# Mutating a nanobody against PurS

The target is phosphoribosylformylglycinamidine synthase subunit PurS from Niabella.

Target sequence: MSYTVQVVIMPLKELLDPQGKAVMGGLENLGLRSVSDVRVGKNITLQVDAASGEEAKSIGEEAAKKLLANAVMEYFEVTVL

Starting nanobody, numbered sequentially along the chain: QVQLVESGGGVVQPGRSLRLSCAASGSVSSIYEMGWYRQAPGKQRELVASISSDGSDTNYADSVKGRFTISRDNSKNTMYLQMNSLKPEDTAVYYCYALVKIPRDGGRYRYFPYWGQGTQVTVSS

Predicted complex (target, then binder):
Amino acid sequence: MSYTVQVVIMPLKELLDPQGKAVMGGLENLGLRSVSDVRVGKNITLQVDAASGEEAKSIGEEAAKKLLANAVMEYFEVTVL
Amino acid sequence: QVQLVESGGGVVQPGRSLRLSCAASGSVSSIYEMGWYRQAPGKQRELVASISSDGSDTNYADSVKGRFTISRDNSKNTMYLQMNSLKPEDTAVYYCYALVKIPRDGGRYRYFPYWGQGTQVTVSS
């Protein structure tokens, strides 16, 4: 069976998000100075052939651990859609 | 809410062994995976080894395969790294980490890393 597995990857809190800082700077240049923080992440969808939703979730977790997320800088969430 | 305390670092000659320990406390039942990273001066922090919460799944960096062994004692909530045949290139600060599985709304799970403070390993003649 084929499952869609969603992996959302976000930078850990604080200064580990240079893209968020660049976006916040751009918003300030546009006059949007009430924005106090910007966090930029990734939303990755996987199509997974598996015997069950639990197996598909485990495959998505493994992919996130080994490749998609960097534990030094990021956390991730896994959902089977 | 997981706290990690590393121990066992030190200065040793090449070819010798060290055993690192990492004691976990707090919400330890939520730990999905534990492992070790290391960081040498001027380099990025790199994965050394990891082990699943039940001990059944281990992973090693190519540079340490055959020399290092990761294990855990769940009765003590402690993870170990046995480091044999140490080389000067293994000199680094070694960090324990724990990946915690946190339930979220809608059946989602968040996997959040927690880090220890690090323990220095120095391999020199």

Every structure and outcome here is a computed prediction, not a laboratory measurement.

## 1. Position 109

The first mutant changes Y to F at position 109 in CDR3, and its predicted affinity is on par with the parent sequence. The ring loses contact with target K57, but the backbone hydrogen bond to target V78 survives. The hydroxyl appears dispensable, and the parent sequence stays.

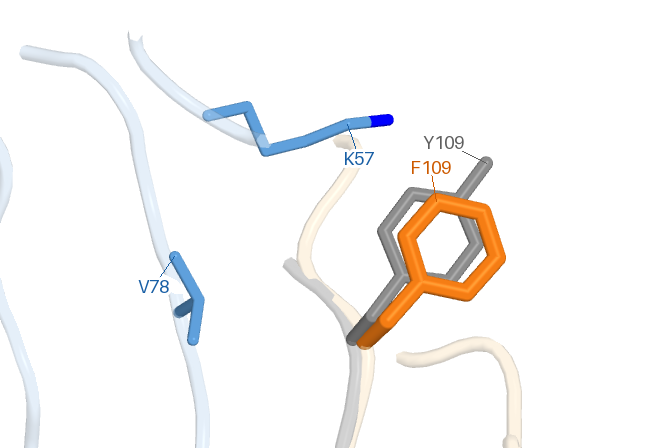
Y to F at position 109 near target K57 and V78, with the old side chain gray, the new one orange and target residues blue. Here and below, any dashes link polar atoms that lie close in one sampled model; only those that persist from model to model count as bonds in the text.

## 2. Position 111

For Y to P at position 111, the predicted effect on binding is strongly unfavorable. Binder Y111 lies against target E61, F76 and V78, hydrogen bonds to E61 and pairs backbones with F76. The mutant cannot be placed reliably, plausibly because proline lacks both the aromatic ring and the backbone NH used in strand pairing.

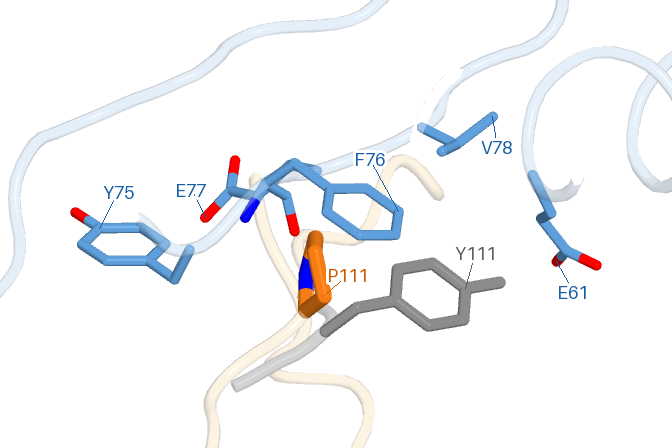
Y to P at position 111, overlaid on the parent's pose, with target E61 and Y75 to V78.

## 3. Positions 108 and 110

With R to H at position 108 and R to A at position 110, predicted affinity declines. Binder H108 trades contact with target T79 for a hydrogen bond to E77. Binder A110 still touches E77 but gives up the salt bridge and the contact with target Y75. Those losses may matter, though the two mutations cannot be separated.

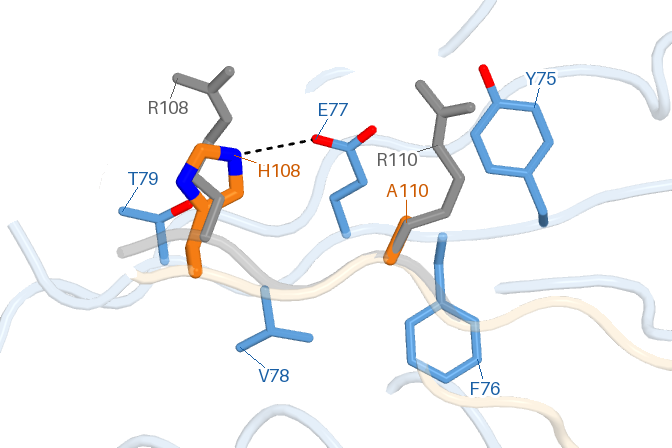
R to H at position 108 and R to A at position 110, with target Y75 to T79.

## 4. Positions 108 and 113

In silico, R to G at position 108 with P to I at position 113 lowers affinity sharply. In the parent sequence, R108 touches target T79, and P113 nestles against target L12, A71 and Y75. No dependable complex emerges for the mutant. Adding glycine and removing proline could both loosen CDR3.

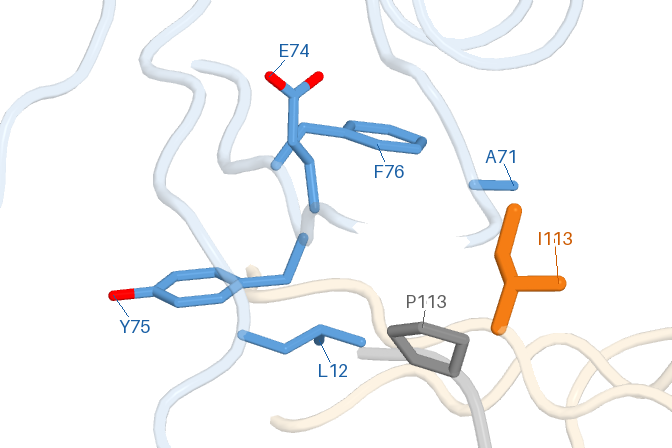
P to I at position 113, with target L12, A71 and E74 to F76.

## 5. Positions 32 and 108

Y to I at position 32, in CDR1, with R to F at position 108 is predicted to be unfavorable. Binder I32 cannot keep tyrosine's hydrogen bond to target E61 and only grazes it. Binder F108 rests on target E77 and T79, but its extra contact may not offset the lost hydrogen bond or positive charge.

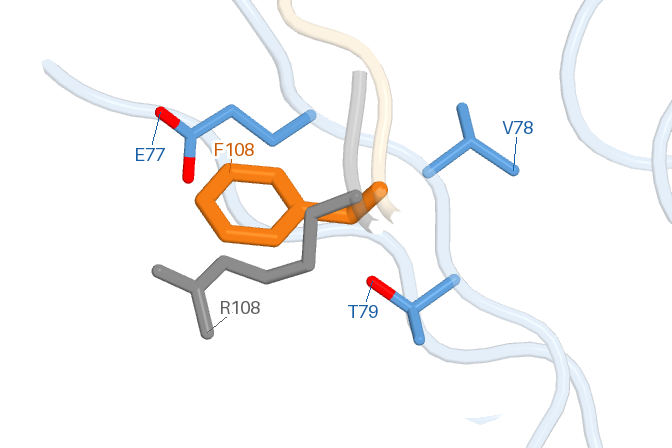
R to F at position 108, with target E77, V78 and T79.

## 6. Position 33

E to L at position 33 brings a decline in computed affinity. Binder E33 forms a salt bridge with K65 on the target's helix. Leucine hardly reaches that lysine, and binder L99 loses contact with it too. This single mutation suggests that K65 is better met by a negative charge than by a hydrophobic group.

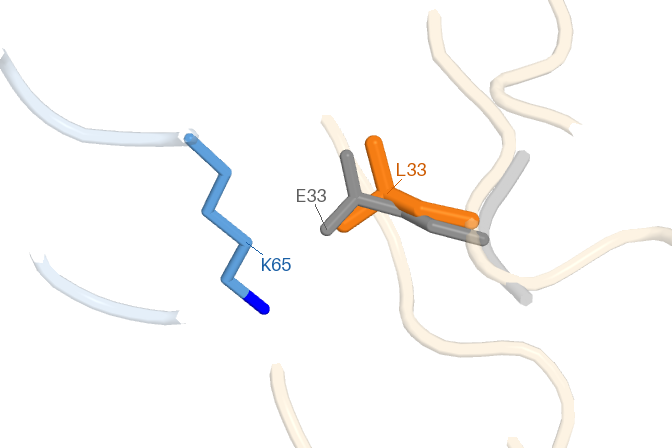
E to L at position 33, with target K65.

## 7. Positions 110 and 111

Modelled affinity falls steeply for R to G at position 110 with Y to W at position 111. The mutant has no trustworthy placement. Glycine cannot supply the salt bridge to target E77, and tryptophan may be too bulky for tyrosine's place among target E61, F76 and V78. Either could be responsible.

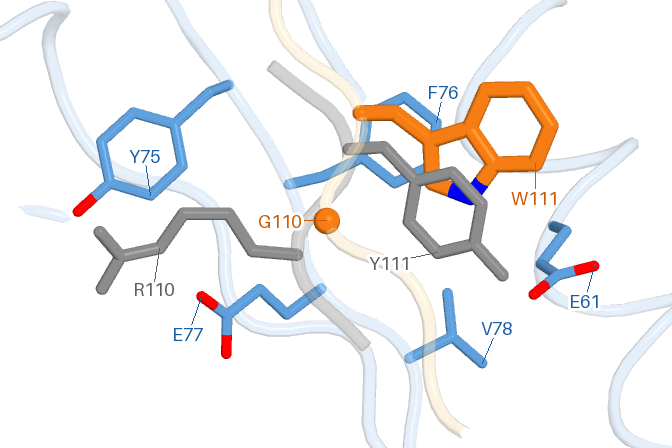
R to G at position 110 and Y to W at position 111, with target E61 and Y75 to V78.

## 8. Positions 104 and 111

For R to Y at position 104 with Y to F at position 111, the prediction is unfavorable. Binder Y104 touches target E77 without arginine's salt bridge. Binder F111 still pairs with target F76, but loses the hydrogen bond to E61 and contact with V78. The backbone bond from binder Y109 to V78 also disappears, suggesting looser strand pairing.

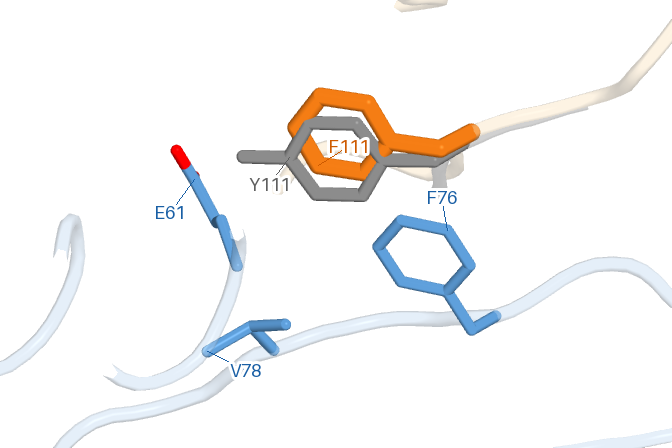
Y to F at position 111, with target E61, F76 and V78.

## 9. Positions 104 and 111

R to K at position 104 with Y to K at position 111 gives a large predicted decline. The mutant's position on the target is uncertain. The first mutation preserves charge, so the second is the likelier cause: a flexible, charged lysine probably replaces a ring poorly beside hydrophobic target F76 and V78.

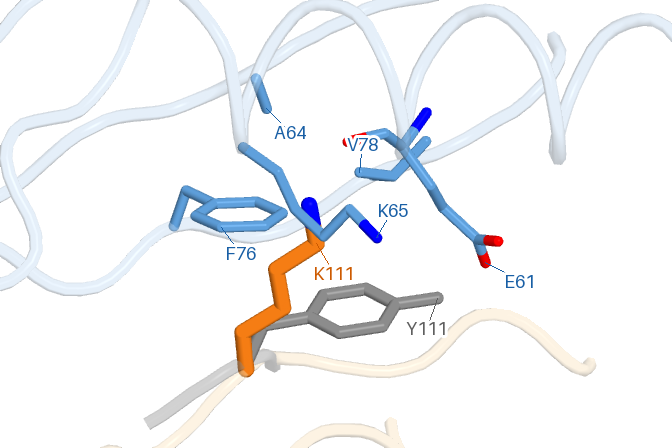
Y to K at position 111, overlaid on the parent's pose, with target E61, A64, K65, F76 and V78.

## 10. Position 112

In silico, F to Y at position 112 improves affinity over the parent sequence. The ring keeps its contacts with target L12 and Y75, and the residue now also touches K13 and hydrogen bonds to K13's backbone and to E14. The added hydroxyl seems to anchor this target loop, even though binder R110 now lies near the like-charged K13. This mutant becomes the parent sequence.

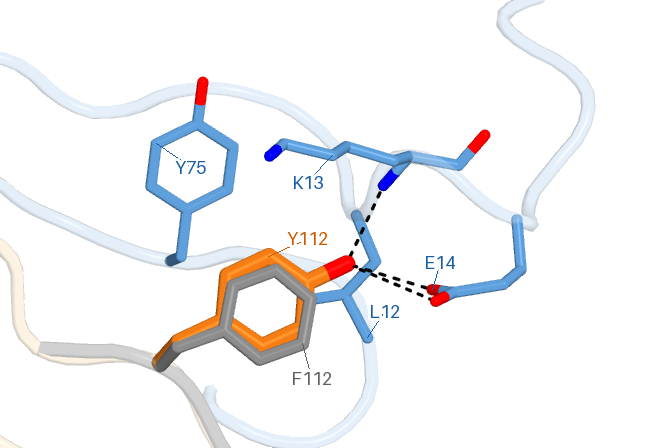
F to Y at position 112, with target L12, K13, E14 and Y75.

## 11. Positions 99 and 110

L to Q at position 99 with R to Q at position 110 is computed to be unfavorable. Binder Q99 leaves target K65 and just brushes F76. Binder Q110 still touches target Y75 and E77, but a hydrogen bond replaces the E77 salt bridge. Removing the like charge near target K13 apparently does not repay these losses.

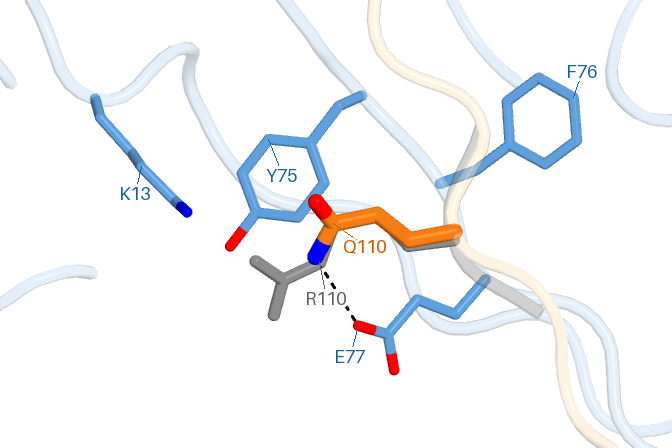
R to Q at position 110, with target K13, Y75, F76 and E77.

## 12. Position 111

Y to G at position 111 causes a large drop in predicted affinity. The backbone bond to target F76 persists, but the side-chain contacts with target E61, F76 and V78 vanish. Binder Y109 picks up a hydrogen bond to E61 without rescuing the mutant. Backbone pairing alone therefore seems insufficient here.

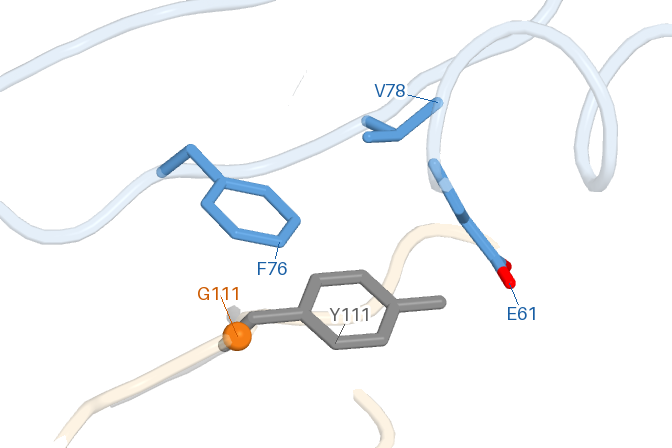
Y to G at position 111, with target E61, F76 and V78.

## 13. Positions 109 and 112

Modelled affinity is far lower with Y to R at position 109 and Y to E at position 112. Binder R109 gains a salt bridge to target E61 but sits near positive K57, and binder Y32 loses its bond to E61. Binder E112 keeps only target Y75, abandoning the L12 to E14 loop, where E14 might repel it.

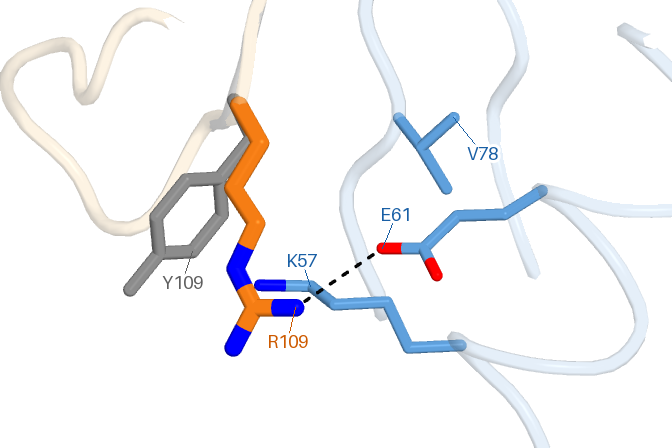
Y to R at position 109, with target K57, E61 and V78.

## 14. Positions 33 and 113

For E to D at position 33 with P to L at position 113, the prediction is strongly unfavorable. No reliable complex is obtained. The shorter aspartate may struggle to reach target K65, while leucine may disturb proline's fit against target L12, A71, E74 and Y75. Both replacements of binder P113 have fared badly, though neither came alone.

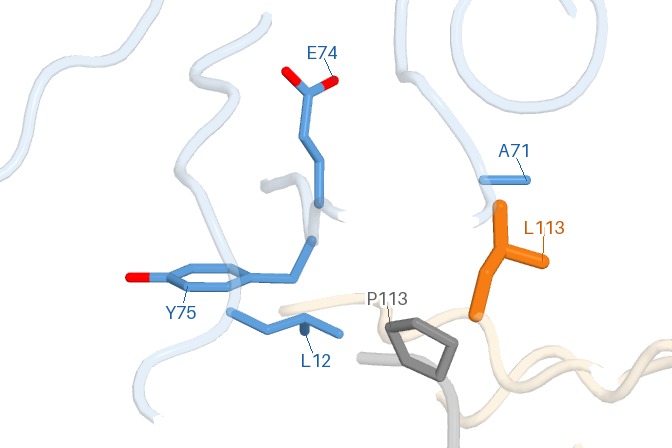
P to L at position 113, with target L12, A71, E74 and Y75.

## 15. Position 112

Y to V at position 112 lowers predicted affinity. Valine touches target Y75 but loses L12, K13 and E14, and binder Y111 slips off target V78. Hydrophobicity alone seems inadequate at a position that needs reach and a polar tip.

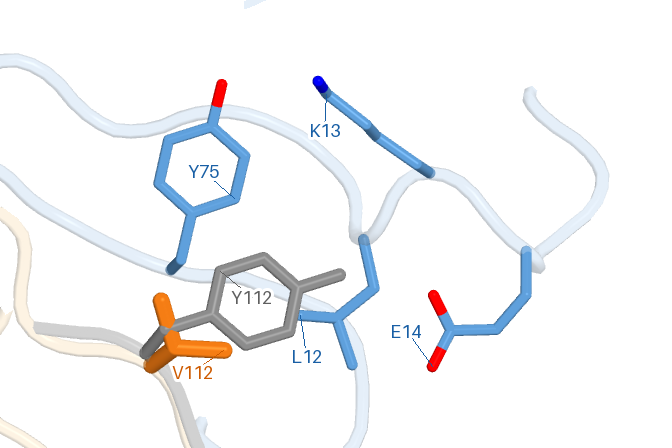
Y to V at position 112, with target L12, K13, E14 and Y75.

## 16. Positions 32 and 101

In silico, Y to E at position 32 with K to Y at position 101 leaves affinity about level. Binder E32 exchanges a hydrogen bond to target E61 for a salt bridge to K65. Binder Y101 hydrogen bonds to target K57, where lysine placed a like charge. Gains and losses may cancel, and the parent sequence stays.

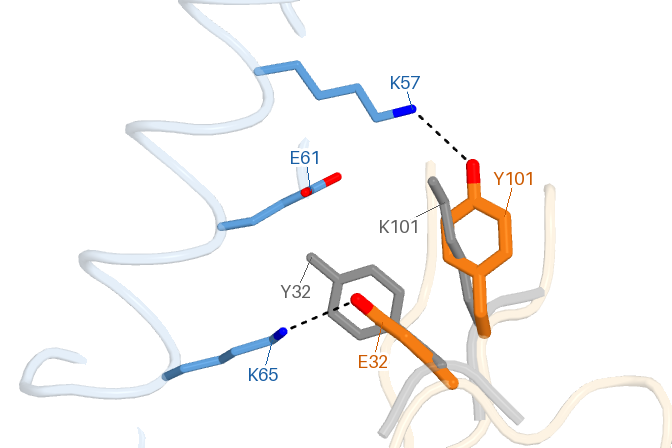
Y to E at position 32 and K to Y at position 101, with target K57, E61 and K65.

## 17. Position 109

Y to R at position 109, now alone, is predicted to be neutral and is not kept. Arginine retains the backbone bond to target V78 and forms salt bridges with E54 and E61, perhaps offset by nearby K57 and the loss of binder Y32's bond to E61. This points to glutamate at position 112 as the main liability in mutant 13.

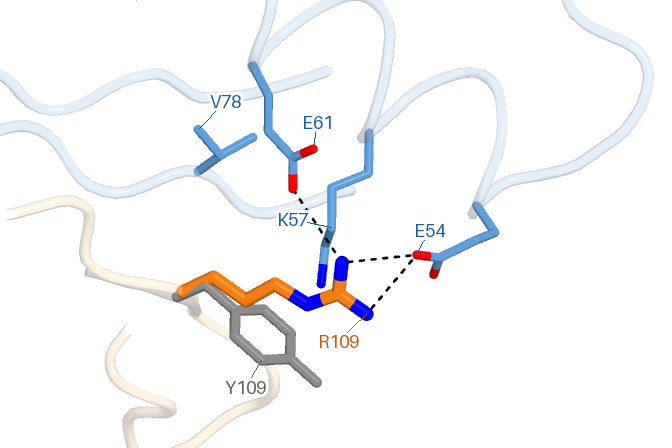
Y to R at position 109, with target E54, K57, E61 and V78.

## 18. Positions 109 and 112

Y to L at position 109 with Y to F at position 112 gives a decline in computed affinity. Binder L109 touches target K57 and preserves the backbone bond to V78. Binder F112 loses the hydrogen bonds to target K13 and E14. Since that reverses mutant 10, the missing hydroxyl is the likely cause.

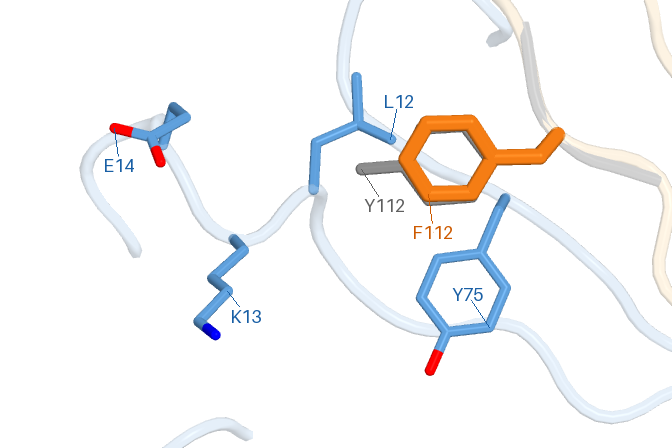
Y to F at position 112, with target L12, K13, E14 and Y75.

## 19. Positions 107 and 108

Modelled affinity rises with G to I at position 107 and R to T at position 108. Binder G107 only skims target V78, whereas isoleucine sits against T79. Binder T108 gives up a salt bridge to target E77, still touches that residue, and hydrogen bonds to T79. Both new residues are beta-branched and may favor an extended chain beside the target strand, though their contributions cannot be separated. Both are kept.

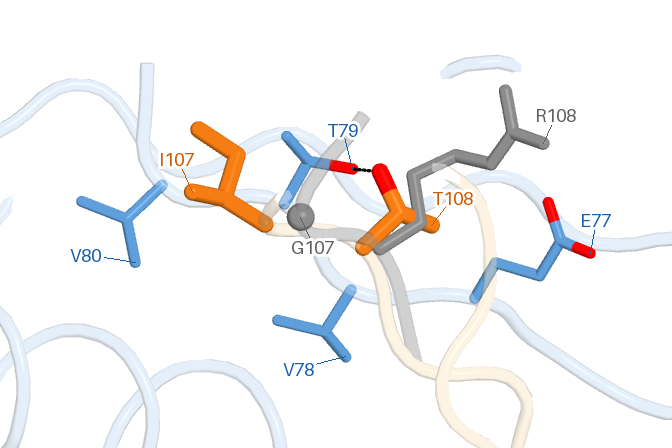
G to I at position 107 and R to T at position 108, with target E77 to V80.

## What this target wants

Mutant 19 is the best design overall, carrying I107, T108 and Y112. Its interface is modelled with confidence, and its predicted affinity is far better than that of the starting nanobody.

Final sequence: QVQLVESGGGVVQPGRSLRLSCAASGSVSSIYEMGWYRQAPGKQRELVASISSDGSDTNYADSVKGRFTISRDNSKNTMYLQMNSLKPEDTAVYYCYALVKIPRDGITYRYYPYWGQGTQVTVSS

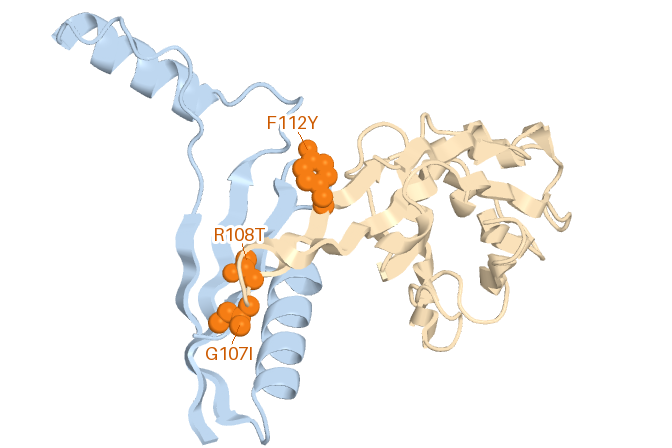
The final complex, with the target pale blue, the binder pale orange and side chains that differ from the start as orange spheres.

The predictions favor a CDR3 that runs along the target strand, with binder positions 109 and 111 pairing backbones with target V78 and F76. Position 111 does best as tyrosine, lying against target E61, F76 and V78. Position 112 also prefers tyrosine, whose ring meets target L12 and Y75 while its hydroxyl reaches K13 and E14. Position 109 is more forgiving, accepting phenylalanine or arginine.

Around this core, the predictions favor glutamate at binder position 33 for target K65, and isoleucine with threonine at 107 and 108 for target T79. Binder R104 and R110, which form salt bridges to target E77, and P113, beside target L12, A71 and Y75, look worth retaining, although they were changed only in double mutants. Framework residues R45 and W115 of the binder touch target V72 but are untested.

The changes to avoid, by these predictions, are removing the ring at binder position 111, placing a small or acidic residue at 112, and replacing the acid at 33 with a hydrophobic side chain.